Nanobody substitutions against the protein archease

The target is archease: MFETFEHKADIGVRGIGKTIEEAFEEAAKAMFSIMFDINCIEKKEKVTLKCNGDDLEMLLVEWLNTLLAEADLRGLAFSEFRAKIEQNSLKGEAYGEKLNVKKHKAKTEVKAATYSNLKVYEDNGRWIAECIVDV

The starting nanobody, numbered sequentially rather than by an antibody scheme, is: QVKLQESGGGLVQPGGSLRLSCASSVPLFRLRGIGWYRQAPGKQRELVAGITLHGYLLYADSVKGRFTISRDDAKNTVFLQMNSLTTEDTAVYYCNAGVRSGDEYEEYWGQGTQVTVSS

A model of the two together, with the target as the first chain:
């Protein structure tokens, strides 16, 4: 006998901005807000990074996963992000501080950004960047 | 508590290769991630390559395409294959890993291994 059962519900993140860069920045904020109260994360340290994608949608996933990896490898929590995008290449900055579970009111861990419901598009003068993250 | 031991450093000519190893005293799945940093004289320590708990790979731009990080979970060891070395790769290379302990992130560093690229 075997069966399947529900274990966890994954979460969608959506960034919205007047530029594609703002949409990517807000998507990163949405993702970190799942894990922490980002209002409790001070901007004491800056991390710079670069990533590339075959298109804007792959670039979004690469951006979000690169941020997760940088946070994990450095032991940081991030609350603010900057992105500059040219020709499906991204130069990014993330701002935060050393992770403190109590100070940052740690919540749900995000394991990865996924390709599910992955969309990057412009609508009515706004850019929207969204996907499902795995928790 | 967690001990990290680097090995594999040494003297090599430009264009040569070295393979660094980092042995962990605990299984790798207990670590949030493990990475290689390097520090050249008079410079800040920089992240060179890393592999997260979930298997995501990161490389610094300066080493991308030349260095490869890998892991062997059965041996509790992470490797850094360094190819096409230049004098600018000369540094002490440190293994670093983190563990979540209570409310805080705890970092562990190896003692470092010297890599010297010289004619």
């Amino acid at each position: 006998m075997f069966e399947t059962f529900e274990h966890k519900a994954d979460i969608g993140v959506r960034g919205i901005g007047k530029t594609i860069e703002e949409a990517f920045e807000e998507a990163a904020k949405a993702m970190f807000s799942i894990m922490f109260d980002i209002n409790c994360i001070e901007k004491k340290e800056k991390v710079t990074l670069k990533c590339n994608g075959d298109d804007l949608e792959m670039l979004l996933v690469e951006w979000l996963n690169t941020l997760l990896a940088e946070a994990d490898l450095r032991g940081l929590a991030f609350s603010e992000f900057r992105a500059k995008i040219e020709q499906n290449s991204l130069k990014g900055e993330a701002y935060g501080e050393k992770l403190n579970v109590k100070k940052h009111k740690a919540k749900t861990e995000v394991k990865a950004a996924t390709y599910s419901n992955l969309k990057v598009y412009e609508d009515n003068g706004r850019w929207i960047a969204e996907c499902i993250v795995d928790v | 508590q967690v001990k990290l031991q680097e090995s594999g450093g040494g003297l090599v000519q430009p264009g040569g290769s070295l393979r660094l190893s980092c042995a962990s005293s605990v299984p790798l799945f207990r670590l949030r991630g493990i990475g290689w940093y390097r520090q050249a004289p008079g410079k800040q320590r920089e992240l060179v390559a890393g592999i997260t708990l979930h298997g995501y790979l990161l490389y610094a731009d300066s080493v991308k395409g030349r260095f490869t990080i890998s892991r062997d979970d059965a041996k509790n060891t992470v490797f850094l294959q360094m190819n096409s070395l230049t004098t600018e790769d000369t540094a002490v290379y440190y293994c670093n890993a983190g563990v979540r302990s209570g409310d805080e992130y705890e970092e562990y560093w190896g003692q470092g291994t010297q890599v010297t690229v010289s004619s």

All structures and outcomes described here come from a structural model and are plausible predictions that no experiment has checked.

Trial 1 changes binder glycine 50 to leucine and histidine 54 to leucine, both in CDR2. Predicted binding is greatly reduced against the reference, meaning the best design so far, here the starting one. Gly50 grazes target Leu73 and His54 rests on target Lys111, but the variant cannot be placed reliably, so neither substitution can be singled out.

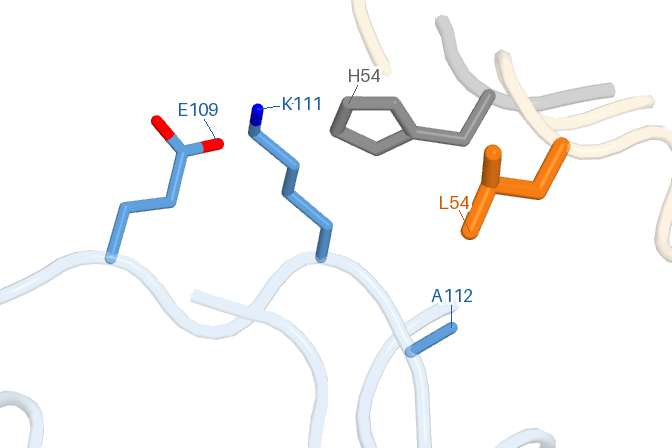
Histidine 54 to leucine near target Glu109, Lys111 and Ala112, with the old side chain gray, the new one orange and target residues blue. Only one of the repeated predictions is pictured each time, with dashes for its possible hydrogen bonds; the text counts only contacts that most of the models share.

Trial 2 changes glycine 33 to asparagine in CDR1 and leucine 58 to valine in CDR2. The calculation strongly disfavors the pair and finds no dependable pose. Gly33 lies at the edge of target Leu73, while Leu58 covers Ala69, Glu70 and Leu73 on the target helix. Crowding at 33 or lost reach at 58 could be responsible.

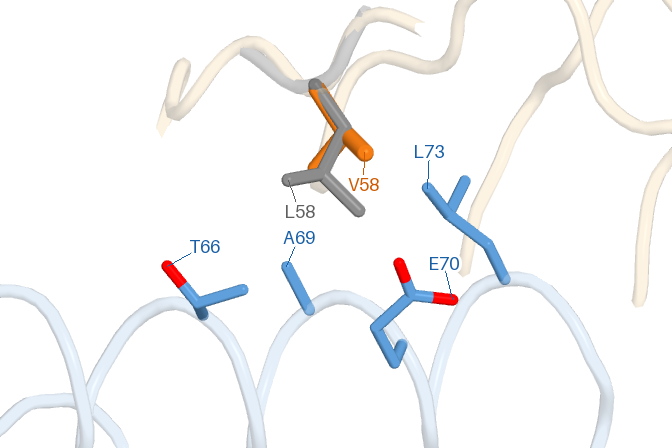
Leucine 58 to valine, overlaid on the reference pose, with target Thr66, Ala69, Glu70 and Leu73.

Trial 3, glycine 98 to histidine in CDR3, is predicted to be beneficial. Glycine makes no lasting contact, whereas histidine lies against target Arg74 and Gly75 and hydrogen bonds to the Arg74 backbone. Binder Tyr105 trades target Asp72 and Gly75 for Leu99. Histidine probably fills unused space at the end of the helix, where backbone groups are available to a polar ring. This design becomes the reference.

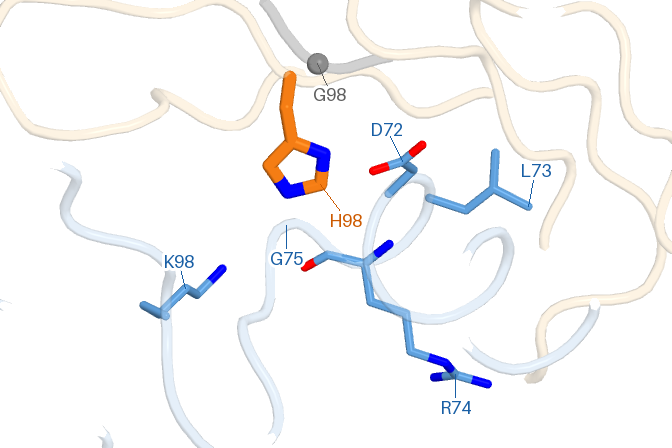
Glycine 98 to histidine, with target Asp72, Leu73, Arg74, Gly75 and Lys98.

Trial 4 combines glycine 35 to aspartate in CDR1 with leucine 58 to tyrosine, and is predicted to be highly deleterious. No trustworthy pose emerges. Both original residues border target Leu73, so a charge or a large ring may be hard to accommodate there.

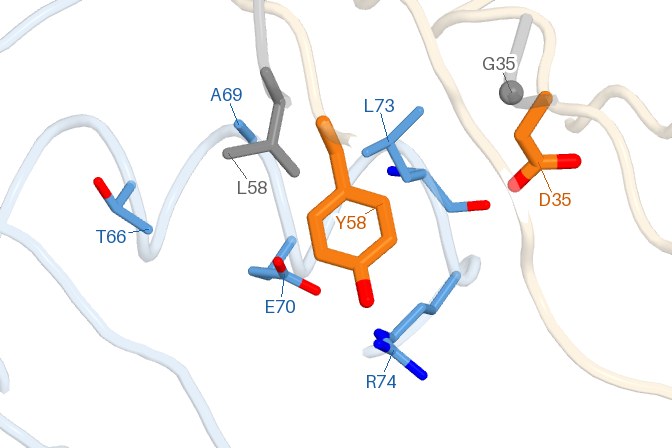
Leucine 58 to tyrosine and glycine 35 to aspartate, with target Thr66, Ala69, Glu70, Leu73 and Arg74.

In trial 5, leucine 58 to methionine and CDR3 arginine 100 to glycine together reduce predicted binding. Methionine keeps target Leu73 but loses Ala69 and Glu70, and glycine gives up the contact with target Val101. Binder His54 also loses a hydrogen bond to target Glu109. Both substitutions shed contacts, so either may contribute.

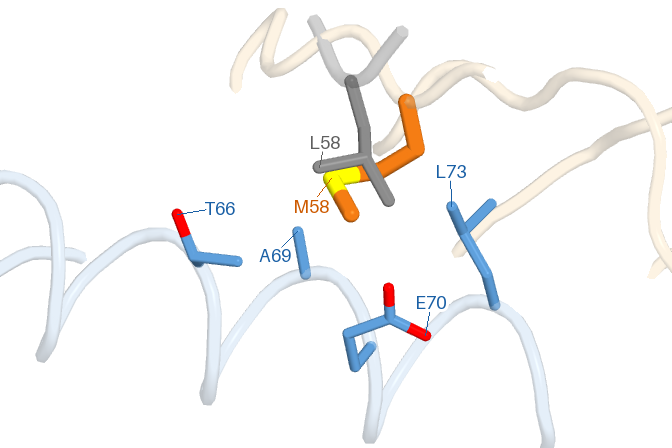
Leucine 58 to methionine, with target Thr66, Ala69, Glu70 and Leu73.

Trial 6, tyrosine 56 to arginine in CDR2, is predicted to be neutral, and the reference stands. Both side chains lie along target Asn65 and Ala69. Arginine hydrogen bonds to Asn65 where tyrosine bonds to target Glu62, apparently an even exchange.

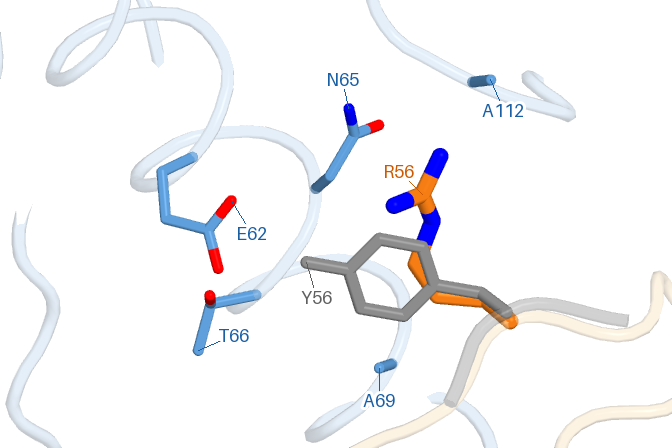
Tyrosine 56 to arginine, with target Glu62, Asn65, Thr66, Ala69 and Ala112.

Trial 7, glycine 35 to asparagine, is disfavored by the calculation. Asparagine presses against target Leu73 and hydrogen bonds to its backbone, where glycine only skims it. These gains do not explain the result, though burying an amide in a tight space may cost more than it returns.

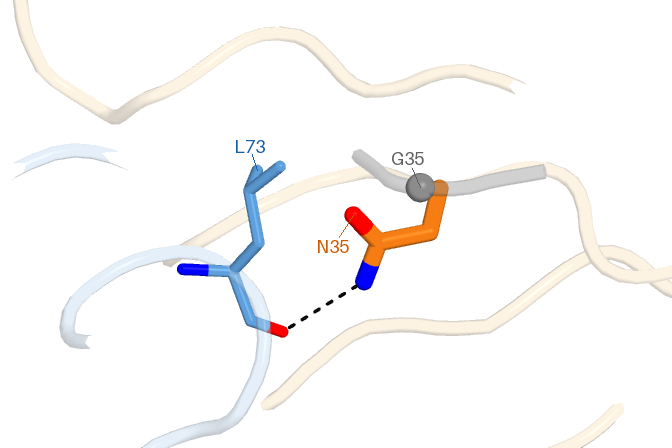
Glycine 35 to asparagine beside target Leu73.

Trial 8 changes isoleucine 51 to tryptophan in CDR2, and predicted binding is reduced. Neither residue does more than brush target Leu73. Elsewhere, binder Tyr37 and Thr52 gain contact with Leu73, but Tyr56 and His98 lose their hydrogen bonds to target Glu62 and Arg74, and Arg100 leaves target Val101. The bulky ring probably disturbs the interface indirectly.

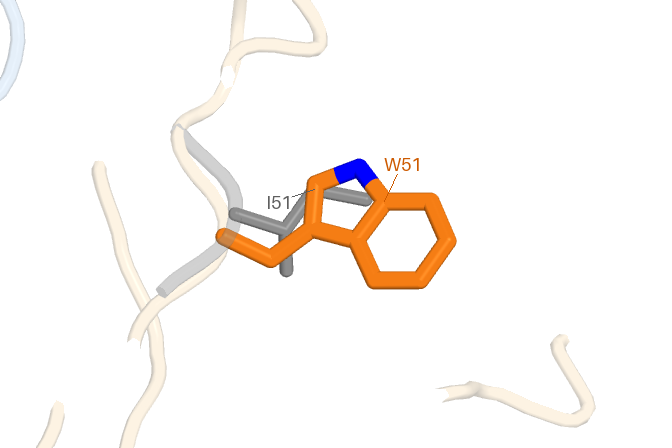
Isoleucine 51 to tryptophan, with no target residue near enough to be drawn.

Trial 9 pairs glycine 35 to glutamate with threonine 52 to methionine in CDR2. The calculation strongly disfavors it and leaves the pose uncertain. Thr52 sits against target Ala69 and Asp72, and Gly35 beside Leu73. Either longer side chain could crowd the helix, and the result fits the predicted losses with aspartate and asparagine at 35.

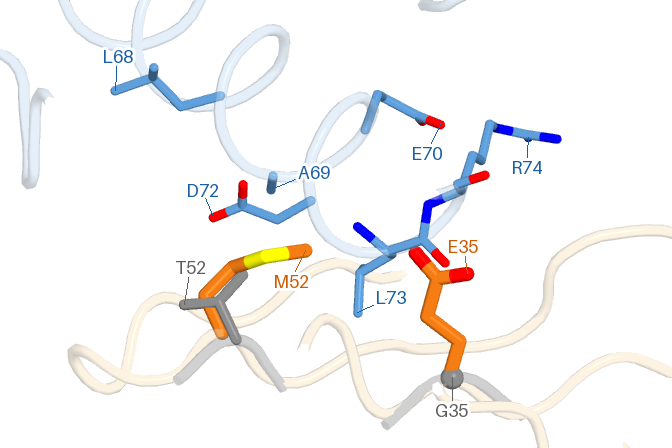
Threonine 52 to methionine and glycine 35 to glutamate, overlaid on the reference pose, with target Leu68, Ala69, Glu70, Asp72, Leu73 and Arg74.

With trial 10, tyrosine 56 to asparagine, predicted binding is improved. Asparagine gives up target Glu62, Asn65 and Ala69 and instead hydrogen bonds to the backbone of Lys111, on a target strand. Binder Thr52 gains contact with target Leu73, but it also does so in disfavored variants. A compact side chain may fit between helix and strand better than tyrosine or arginine. Asn56 joins His98 in the reference.

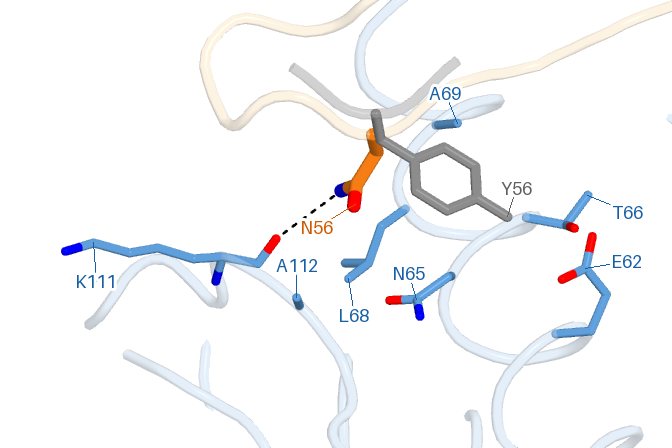
Tyrosine 56 to asparagine, with target Glu62, Asn65, Thr66, Leu68, Ala69, Lys111 and Ala112.

Trial 11 changes glycine 50 to arginine and CDR3 tyrosine 105 to serine. It is predicted to be severely deleterious, with no credible pose. Tyr105 rests on target Leu99, a contact that serine may be too small to keep. As in trial 1, a large side chain also replaces Gly50 beside target Leu73, which suggests crowding without isolating it.

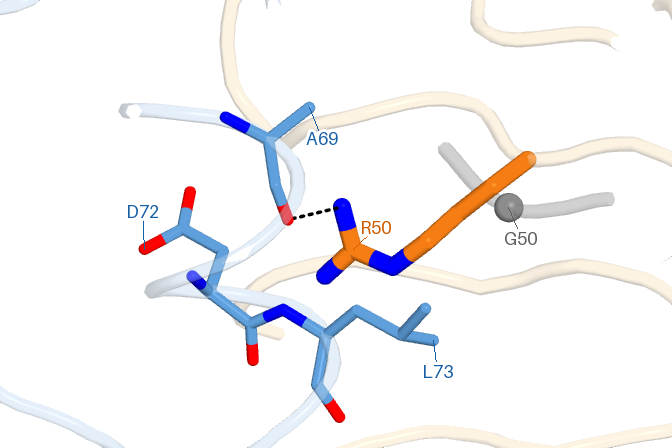
Glycine 50 to arginine, with target Ala69, Asp72 and Leu73.

Trial 12, serine 101 to threonine and tyrosine 105 to leucine in CDR3, leaves predicted binding unchanged and is not kept. Neither residue at binder position 101 engages the target steadily. Leucine retains target Leu99 and adds Gly75, while binder Arg32 loses some contact with target Asp72. An aromatic ring seems unnecessary at 105.

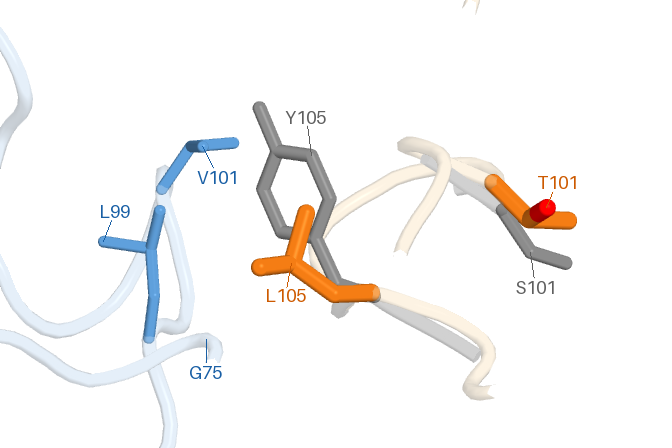
Tyrosine 105 to leucine and serine 101 to threonine, with target Gly75, Leu99 and Val101.

Trial 13, histidine 54 to tyrosine, is neutral in the calculation, so histidine stays. Each polar ring hydrogen bonds to target Glu109 and leans on Lys111, apparently doing the same job.

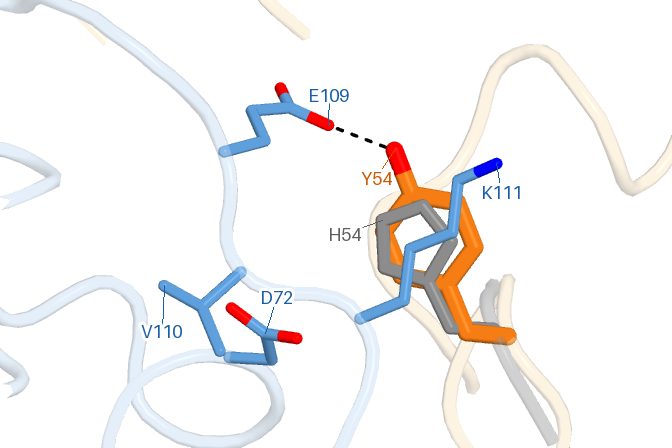
Histidine 54 to tyrosine, with target Asp72, Glu109, Val110 and Lys111.

Trial 14 changes arginine 32 to lysine in CDR1 and asparagine 56 to leucine, and the calculation favors the pair. Lysine keeps the salt bridge to target Asp72 but drops the one to Glu109. Leucine exchanges the hydrogen bond to the target Lys111 backbone for contact with Asn65 and Leu68 on the helix. Nonpolar contact with Leu68 is a plausible benefit, but the credit cannot be divided. Both substitutions enter the reference.

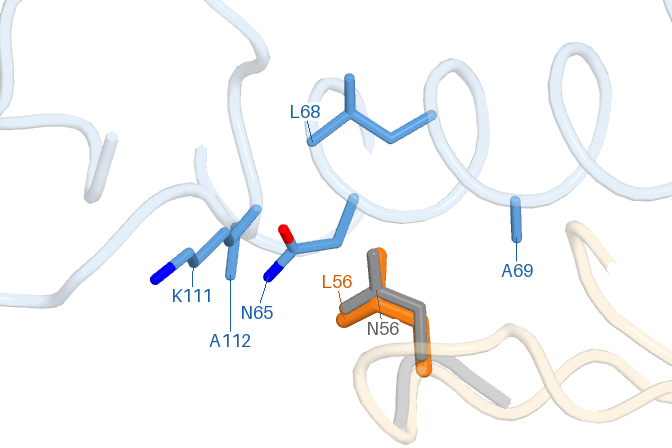
Asparagine 56 to leucine, with target Asn65, Leu68, Ala69, Lys111 and Ala112.

Trial 15 applies histidine 54 to tyrosine to this new reference, and predicted binding is unchanged. Both rings lie against target Glu109 and Lys111 and hydrogen bond to Glu109, so the larger one seems to add nothing. Histidine is retained.

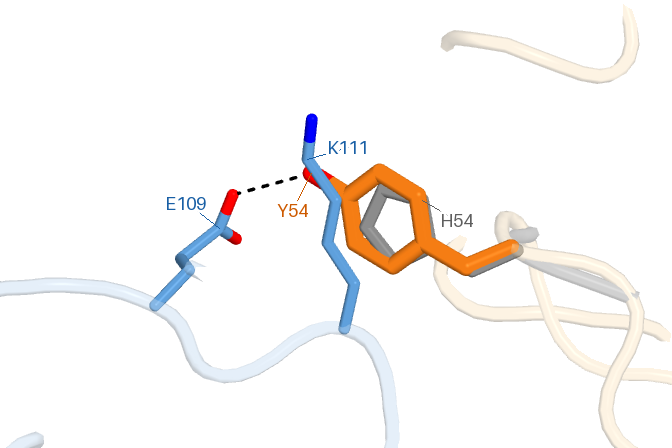
Histidine 54 to tyrosine, with target Glu109 and Lys111.

Trial 16, aspartate 103 to serine with tyrosine 105 to isoleucine in CDR3, is predicted to be neutral and is not adopted. Serine loses contact with target Lys102 but preserves the main-chain hydrogen bond to target Val101, which needs no particular side chain. Isoleucine stays on target Leu99, and its backbone bonds to target Lys98. The loss and gain may offset each other.

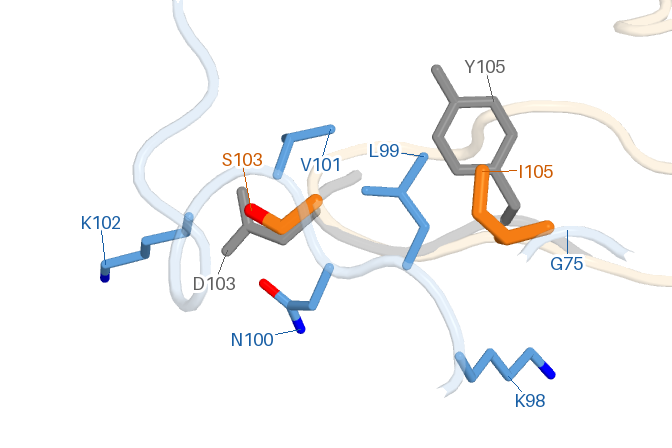
Aspartate 103 to serine and tyrosine 105 to isoleucine, with target Gly75, Lys98, Leu99, Asn100, Val101 and Lys102.

Trial 17, leucine 56 to valine, makes no real difference to predicted binding, and leucine stays. Valine keeps target Asn65 but loses Leu68, and binder Thr52 loses target Leu73. The Leu68 contact therefore looks dispensable, and modest size may matter more at 56 than any one partner.

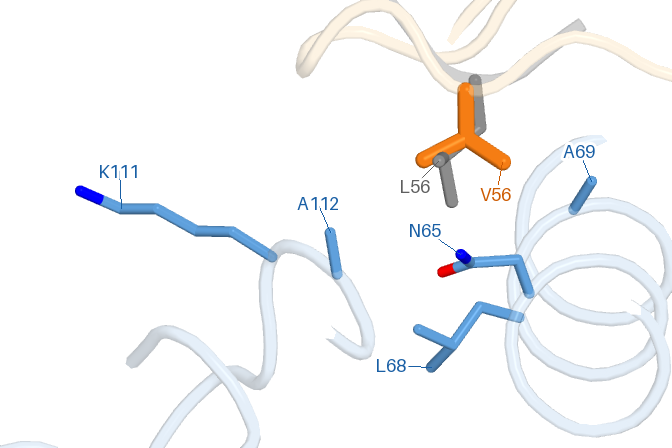
Leucine 56 to valine, with target Asn65, Leu68, Ala69, Lys111 and Ala112.

The best design overall comes from trial 14 and differs from the start by Lys32, Leu56 and His98. Its predicted binding is greatly improved, and its interface is modelled with confidence.

Its sequence is: QVKLQESGGGLVQPGGSLRLSCASSVPLFRLKGIGWYRQAPGKQRELVAGITLHGLLLYADSVKGRFTISRDDAKNTVFLQMNSLTTEDTAVYYCNAHVRSGDEYEEYWGQGTQVTVSS

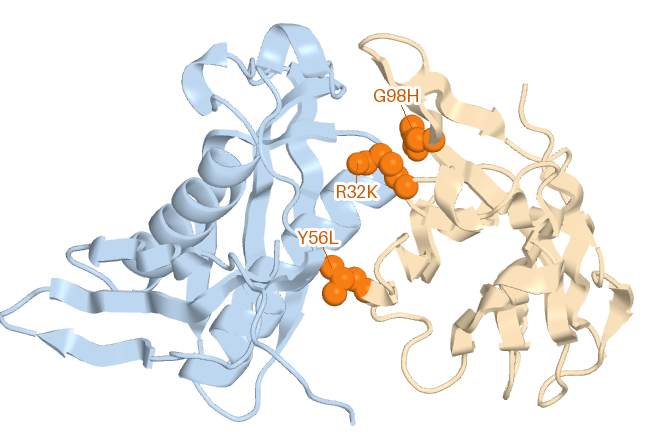
The final complex, with the target pale blue, the binder pale orange and side chains that differ from the start as orange spheres.

The predictions favor a binder that fits closely around the target helix from Asn65 to Arg74. Binder Leu47, Thr52 and Leu58 surround target Leu73, and His98 supplies a polar ring that bonds to the target backbone at Leu73 and Arg74. Position 56 does best with a compact side chain such as leucine, valine or asparagine. A positive residue at 32 pairs with target Asp72, and histidine or tyrosine at 54 serves target Glu109 and Lys111. At the edges, binder Asp61 pairs with target Lys50, binder Arg100 and the backbone of 103 hold target Val101, and tyrosine, leucine or isoleucine at 105 covers target Leu99.

The calculation disfavors asparagine at binder position 35 and tryptophan at 51. It also disfavors every variant that replaces Gly33, Gly50, Thr52, Leu58 or Arg100, or puts an acid at 35, although each of these carries a second substitution. The cautious reading is to keep the glycines beside target Leu73, preserve the residues that cover it, and seek new contacts at the end and flank of the helix.